A phenylalanine sits on a helix of our target, a DUF952 domain-containing protein, and the surface around it mixes small hydrophobic side chains with basic and acidic ones. Our binder was a nanobody of 120 residues.

Here is the target: MTIFHIAERTDWEAARESGGPYEISTRGQTLADVGFIHASRDEEQVRKVQRAFYADLDDLLLLTIDPEGLDVRHEAVGDDVFPHIYGPLPIEAVIDVRPLPRTR

And here is the starting nanobody: QVQLQESGGGLVQPGGSLRLSCAASGFKLRDYVLSWVRQAPGEGREWVSSIFRNGSFKFYAKSVKGRFTIARDNVKNTLYLLMDSLKSDDTAVYYCAKFDWDEVFELDSWGQGTQVTVSS

Numbering runs sequentially along each chain, which makes that phenylalanine target F53. Every structure and binding effect here was computed, and none was measured. At the outset, the nanobody could not be placed on the target with confidence.

## Design 1: R53P+D100S

The verdict on R53P+D100S was improved predicted binding, and both changes stayed. A pose emerged, with S100 in CDR3 grazing target D79 and P53 in CDR2 making no lasting contact. Removing an acid near D79 may have eased repulsion, though the proline could also have mattered.

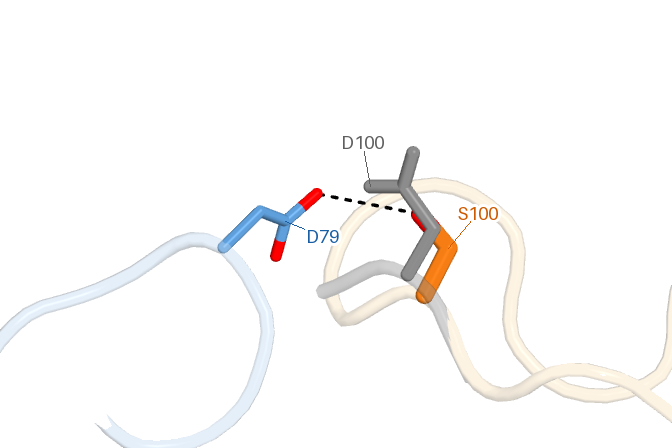
D100S beside target D79, with the old side chain gray, the new one orange and the target blue. Here and below, any dashes link polar atoms that lie close in one sampled model; only those that persist from model to model count as bonds in the text.

## Design 2: V33Q+W101V

Built into the best design so far, V33Q+W101V greatly loosened predicted binding. V33 in CDR1 had only brushed target G78, but W101 in CDR3 had nestled against target K48, V49, A52, F53, V77, D79 and F82, hydrogen-bonding to the V77 backbone. No reliable pose remained. Valine probably could not fill that space, although V33Q may share the blame.

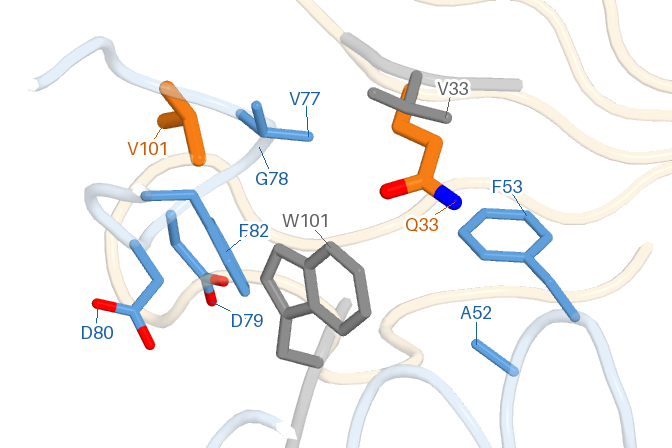
W101V+V33Q laid onto the earlier pose, with target F53, V77, G78, D79 and F82.

## Design 3: F52L+F57R

In this binder, F52L+F57R boosted modelled binding, and both CDR2 changes were kept. F52 had rested on target V77, whereas L52 met target F53, as binder V33 now did too. F57 had lain against target V34 and F36; R57 kept V34 and hydrogen-bonded to target Q29. Arginine's long stem and polar tip plausibly suited this mixed patch.

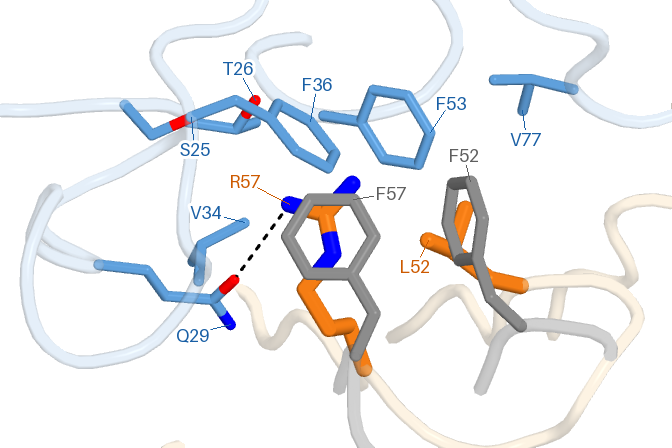
F52L+F57R with target Q29, V34, F36, F53 and V77.

## Design 4: L52S+D102N

Predicted binding by L52S+D102N trailed the best design so far by a wide margin. D102 had sat near the like charge of target D79, and N102 instead met target V77 and the G78 backbone, in a different pose. S52 lost target F53, suggesting that serine was too small and polar to replace leucine.

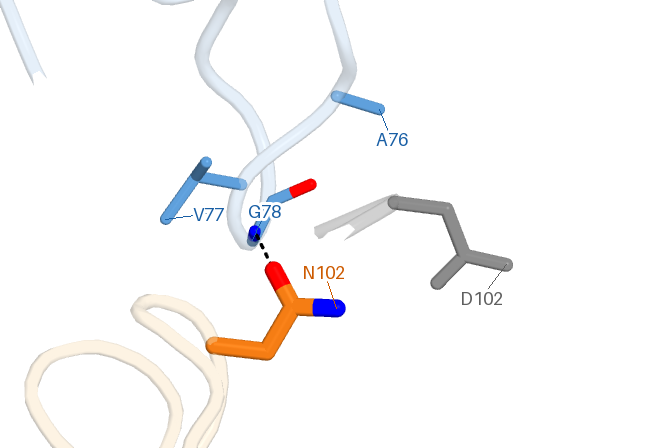
D102N with target A76, V77 and G78, the old binder laid onto the new pose.

## Design 5: K28T+R57L

Here K28T+R57L lowered computed binding. Binder position 28 made no stable contact either way. L57 still leaned on target V34 but could not hydrogen-bond to Q29, and binder S50 lost its bond to the target A52 backbone. That makes R57L the likelier cause.

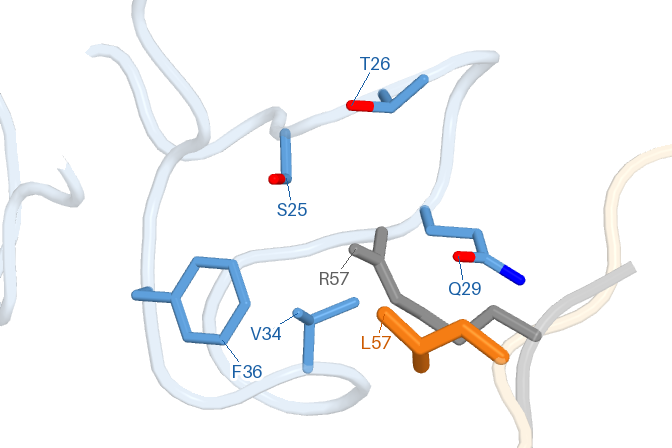
R57L with target Q29, V34 and F36.

## Design 6: D31N+F59W

The D31N+F59W variant was predicted to badly underperform the best design so far. D31 had merely skimmed target G78 and D79, while F59 had fitted against target T26, R27, Q29 and F53. The pose became uncertain, perhaps because tryptophan was too bulky for that niche.

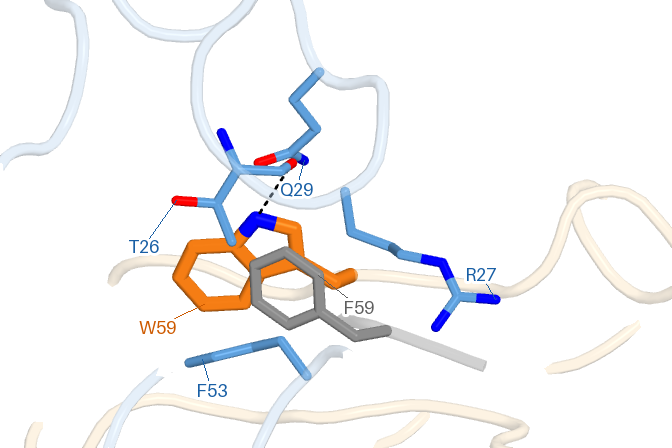
F59W with target T26, R27, Q29 and F53.

## Design 7: P53E+R57L

For P53E+R57L, the computed verdict was an impaired binder. E53 hydrogen-bonded to the backbone of target G78, which proline had only grazed. L57 touched target V34 and F36 but again gave up Q29, and binder V33 and W47 lost contacts. The new bond apparently did not cover those losses.

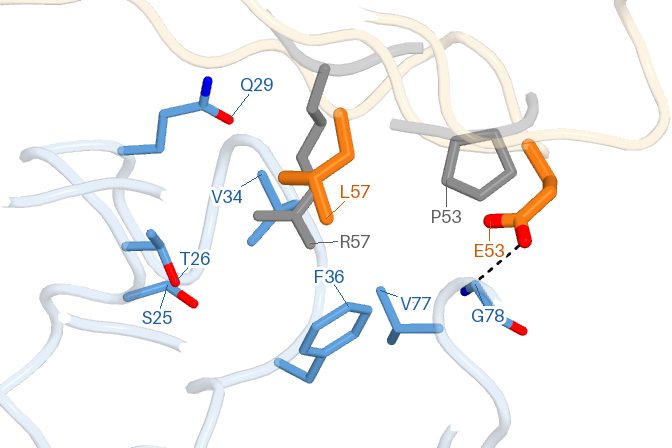
P53E+R57L with target Q29, V34, F36 and G78.

## Design 8: V33A+F99Y+S100N

Introduced into the best design so far, V33A+F99Y+S100N sharply weakened modelled binding. V33 had contacted target F53, F99 had covered target K48 and A52, and S100 had by now formed a hydrogen bond to target D79. With no dependable pose left, we cannot say which change hurt.

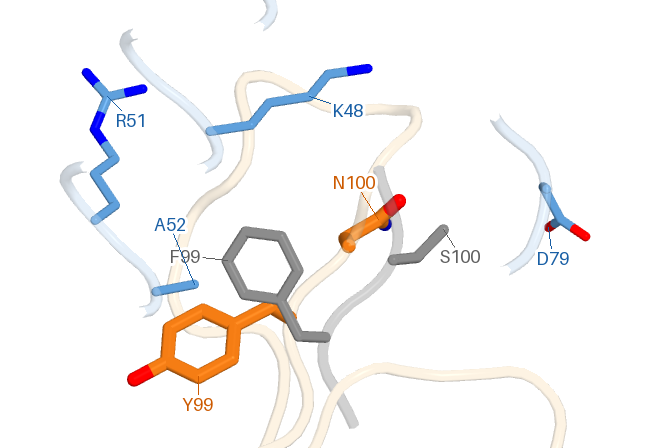
F99Y+S100N with target K48, R51, A52 and D79.

## Design 9: D102S+V104D

In this nanobody, D102S+V104D boosted predicted binding, and both were carried forward. Where D102 had put a negative charge beside target D79, S102 offered it a hydrogen bond. Turning repulsion into attraction is the likely explanation, since binder position 104 had no persistent contact before or after.

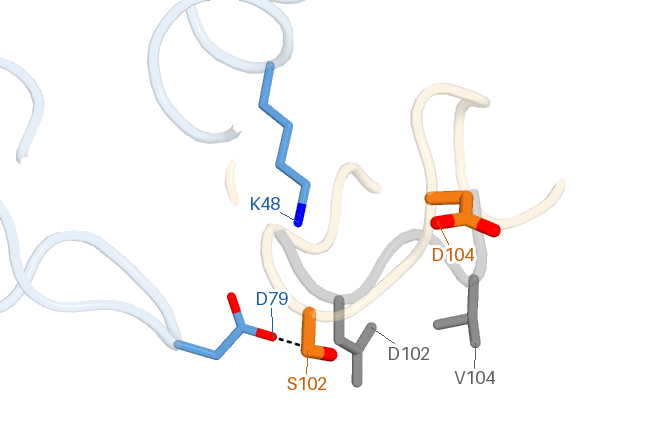
D102S+V104D with target K48 and D79.

## Design 10: D31Y+R57K+F99Y

Computed binding by D31Y+R57K+F99Y fell far behind the best design so far. Like their predecessors, Y31 brushed target G78, K57 lay on target V34 and Y99 on target A52. These contacts do not explain so large a drop.

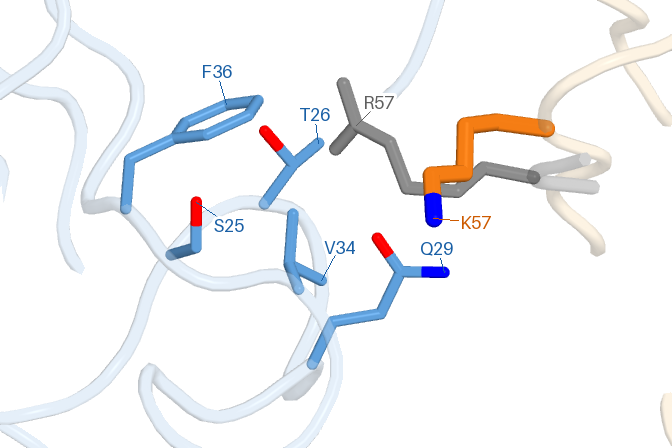
R57K with target Q29, V34 and F36.

## Design 11: K58T+E103D+L107Y

Here K58T+E103D+L107Y raised expected binding, and all three stayed. Binder position 58 kept its backbone hydrogen bond to target Q29. D103 only grazed target K48, losing the backbone bond E103 had made, while Y107 gained a light touch on target R51 and A52. Nothing here clearly accounts for the gain.

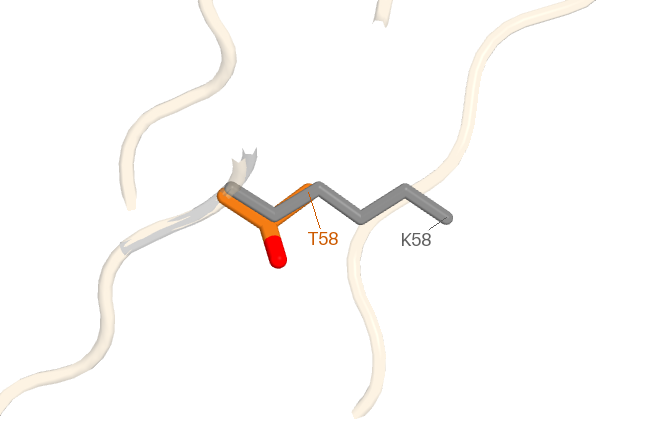
K58T, with no target residue near enough to draw.

## Design 12: S50G+R57K+F105I

In predicted binding, S50G+R57K+F105I greatly underperformed the best design so far. G50 lost serine's contact with target F53 and its bond to the A52 backbone. F105 had lain along target R47 and R51, whereas I105 scarcely reached R51. K57 traded packing against target V34 for a bond to its backbone and contact with F36. The losses at binder positions 50 and 105 may have dominated.

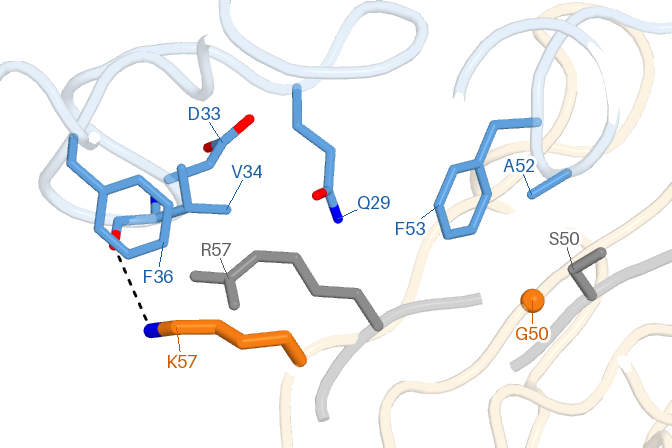
S50G+R57K with target V34, F36, A52 and F53.

## Design 13: S50R+P53M

The verdict on S50R+P53M was severely impaired predicted binding. S50 had been tucked against target A52 and F53, and P53 had settled on target V77. No trustworthy pose survived. Arginine may have overcrowded serine's spot, though losing proline could also have reshaped CDR2.

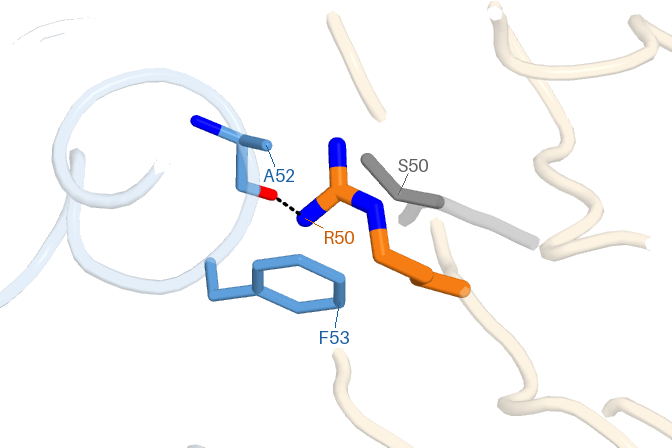
S50R with target A52 and F53.

## Design 14: Y32H+S100N

Added to the best design so far, Y32H+S100N loosened modelled binding. The losses converged on target D79: H32 lacked tyrosine's faint contact, N100 brushed it without serine's hydrogen bond, and binder W101 lost its backbone bond to it. Polarity alone seemed insufficient at binder position 100, where serine's short hydroxyl probably fitted better.

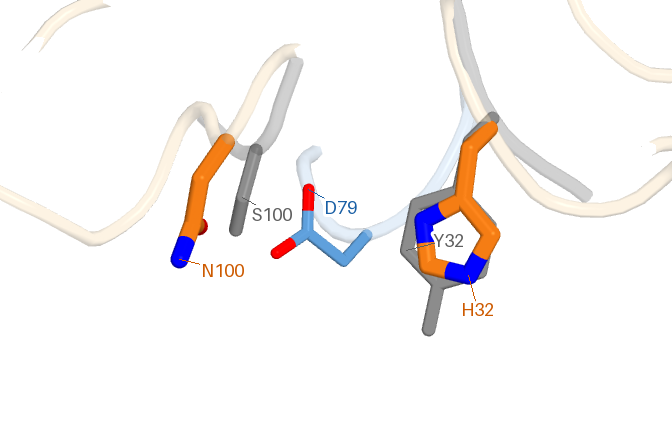
Y32H+S100N with target D79.

## Design 15: D31T+F59W+W101K

In this binder, D31T+F59W+W101K drastically reduced computed binding. D31 had been peripheral, but F59 and W101 had each touched many target residues, including F53, and the pose was now unresolved. Lysine would be a poor match for tryptophan's largely hydrophobic pocket, although F59W had also accompanied an earlier collapse.

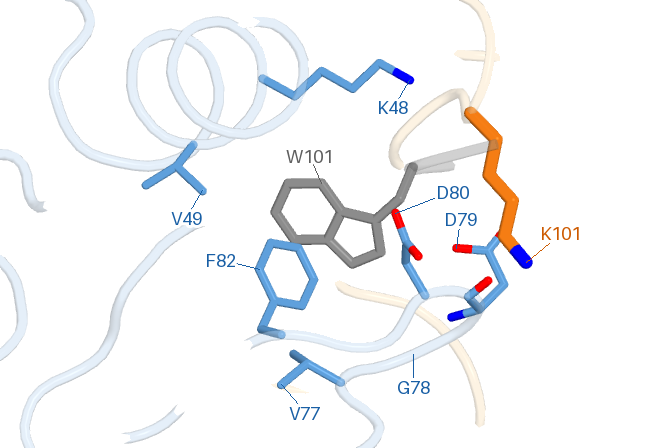
W101K laid onto the earlier pose, with target K48, V49, V77, D79 and F82.

## Design 16: D31R+V33Y+S100F

Predicted binding by D31R+V33Y+S100F lagged far behind the best design so far. R31 lost aspartate's glancing contacts, while Y33 kept target F53 and added V77. F100 pressed on target D79 instead of hydrogen-bonding to it, and binder P53 lost target V77. A nonpolar ring against a carboxylate was probably costly, and tyrosine may have crowded its neighbours.

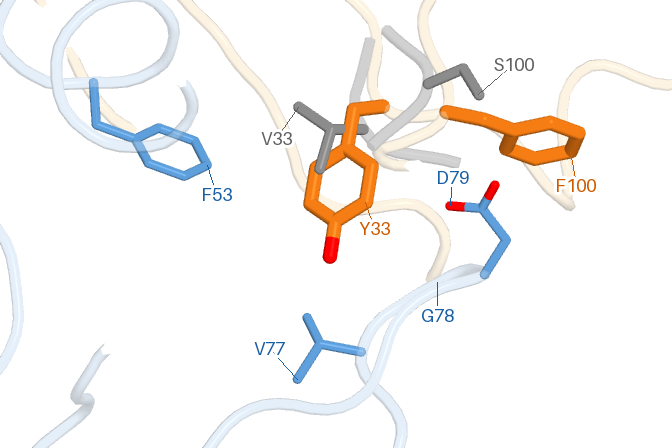
V33Y+S100F with target F53, V77, G78 and D79.

## Design 17: T58Y+F105Y

Here T58Y+F105Y lowered expected binding. Y58 lost the backbone hydrogen bond to target Q29. Y105 stayed against target R47 but exchanged packing on R51 for a backbone bond to it. The missing Q29 bond is a plausible cause, though neither change was tried alone.

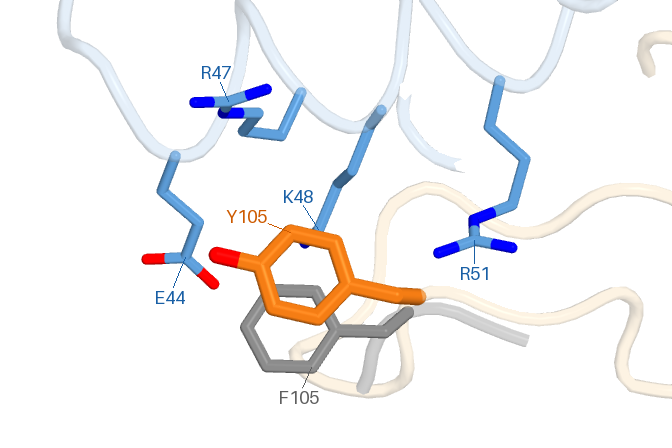
F105Y with target E44, R47, K48 and R51.

## What the predictions favor

The overall best was design 11, carrying F52L+R53P+F57R+K58T+D100S+D102S+E103D+V104D+L107Y. It had a confidently modelled interface and was predicted to bind far better than the start.

Here is its sequence: QVQLQESGGGLVQPGGSLRLSCAASGFKLRDYVLSWVRQAPGEGREWVSSILPNGSRTFYAKSVKGRFTIARDNVKNTLYLLMDSLKSDDTAVYYCAKFSWSDDFEYDSWGQGTQVTVSS

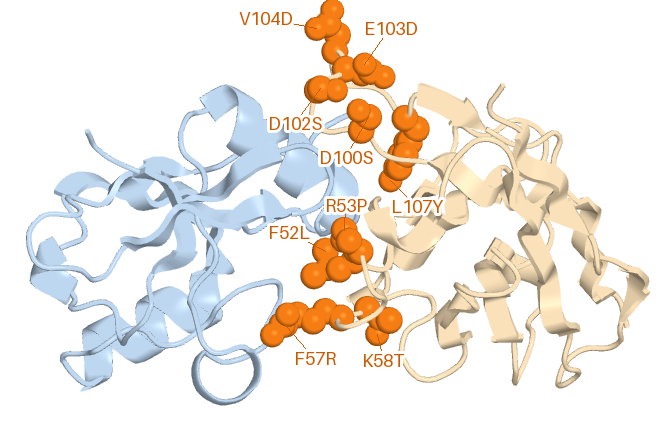
The final complex, with the target pale blue, the binder pale orange and the changed side chains as orange spheres.

So what does this target want? Because changes came in groups, the preferences at single positions are inferences. The predictions favor two aromatic anchors on the binder: W101 among target K48, V49, F53, V77 and F82, and F59 against target T26, R27, Q29 and F53. Around target F53 they favor the modest hydrophobic side chains of binder V33 and L52, with binder S50 and framework W47 bonding to the target A52 backbone.

Facing target D79, they favor small, neutral hydrogen-bond donors, the serines at binder positions 100 and 102. Elsewhere they favor P53 by target V77, R57 along target V34, a backbone bond from T58 to target Q29, and phenylalanines at binder positions 99 and 105 against the helix bearing target R47, K48 and R51.

They argue against acidic or bulky side chains at binder positions 100 and 102, replacing either anchor, resizing positions 33 and 50, serine at 52, and leucine or lysine at 57.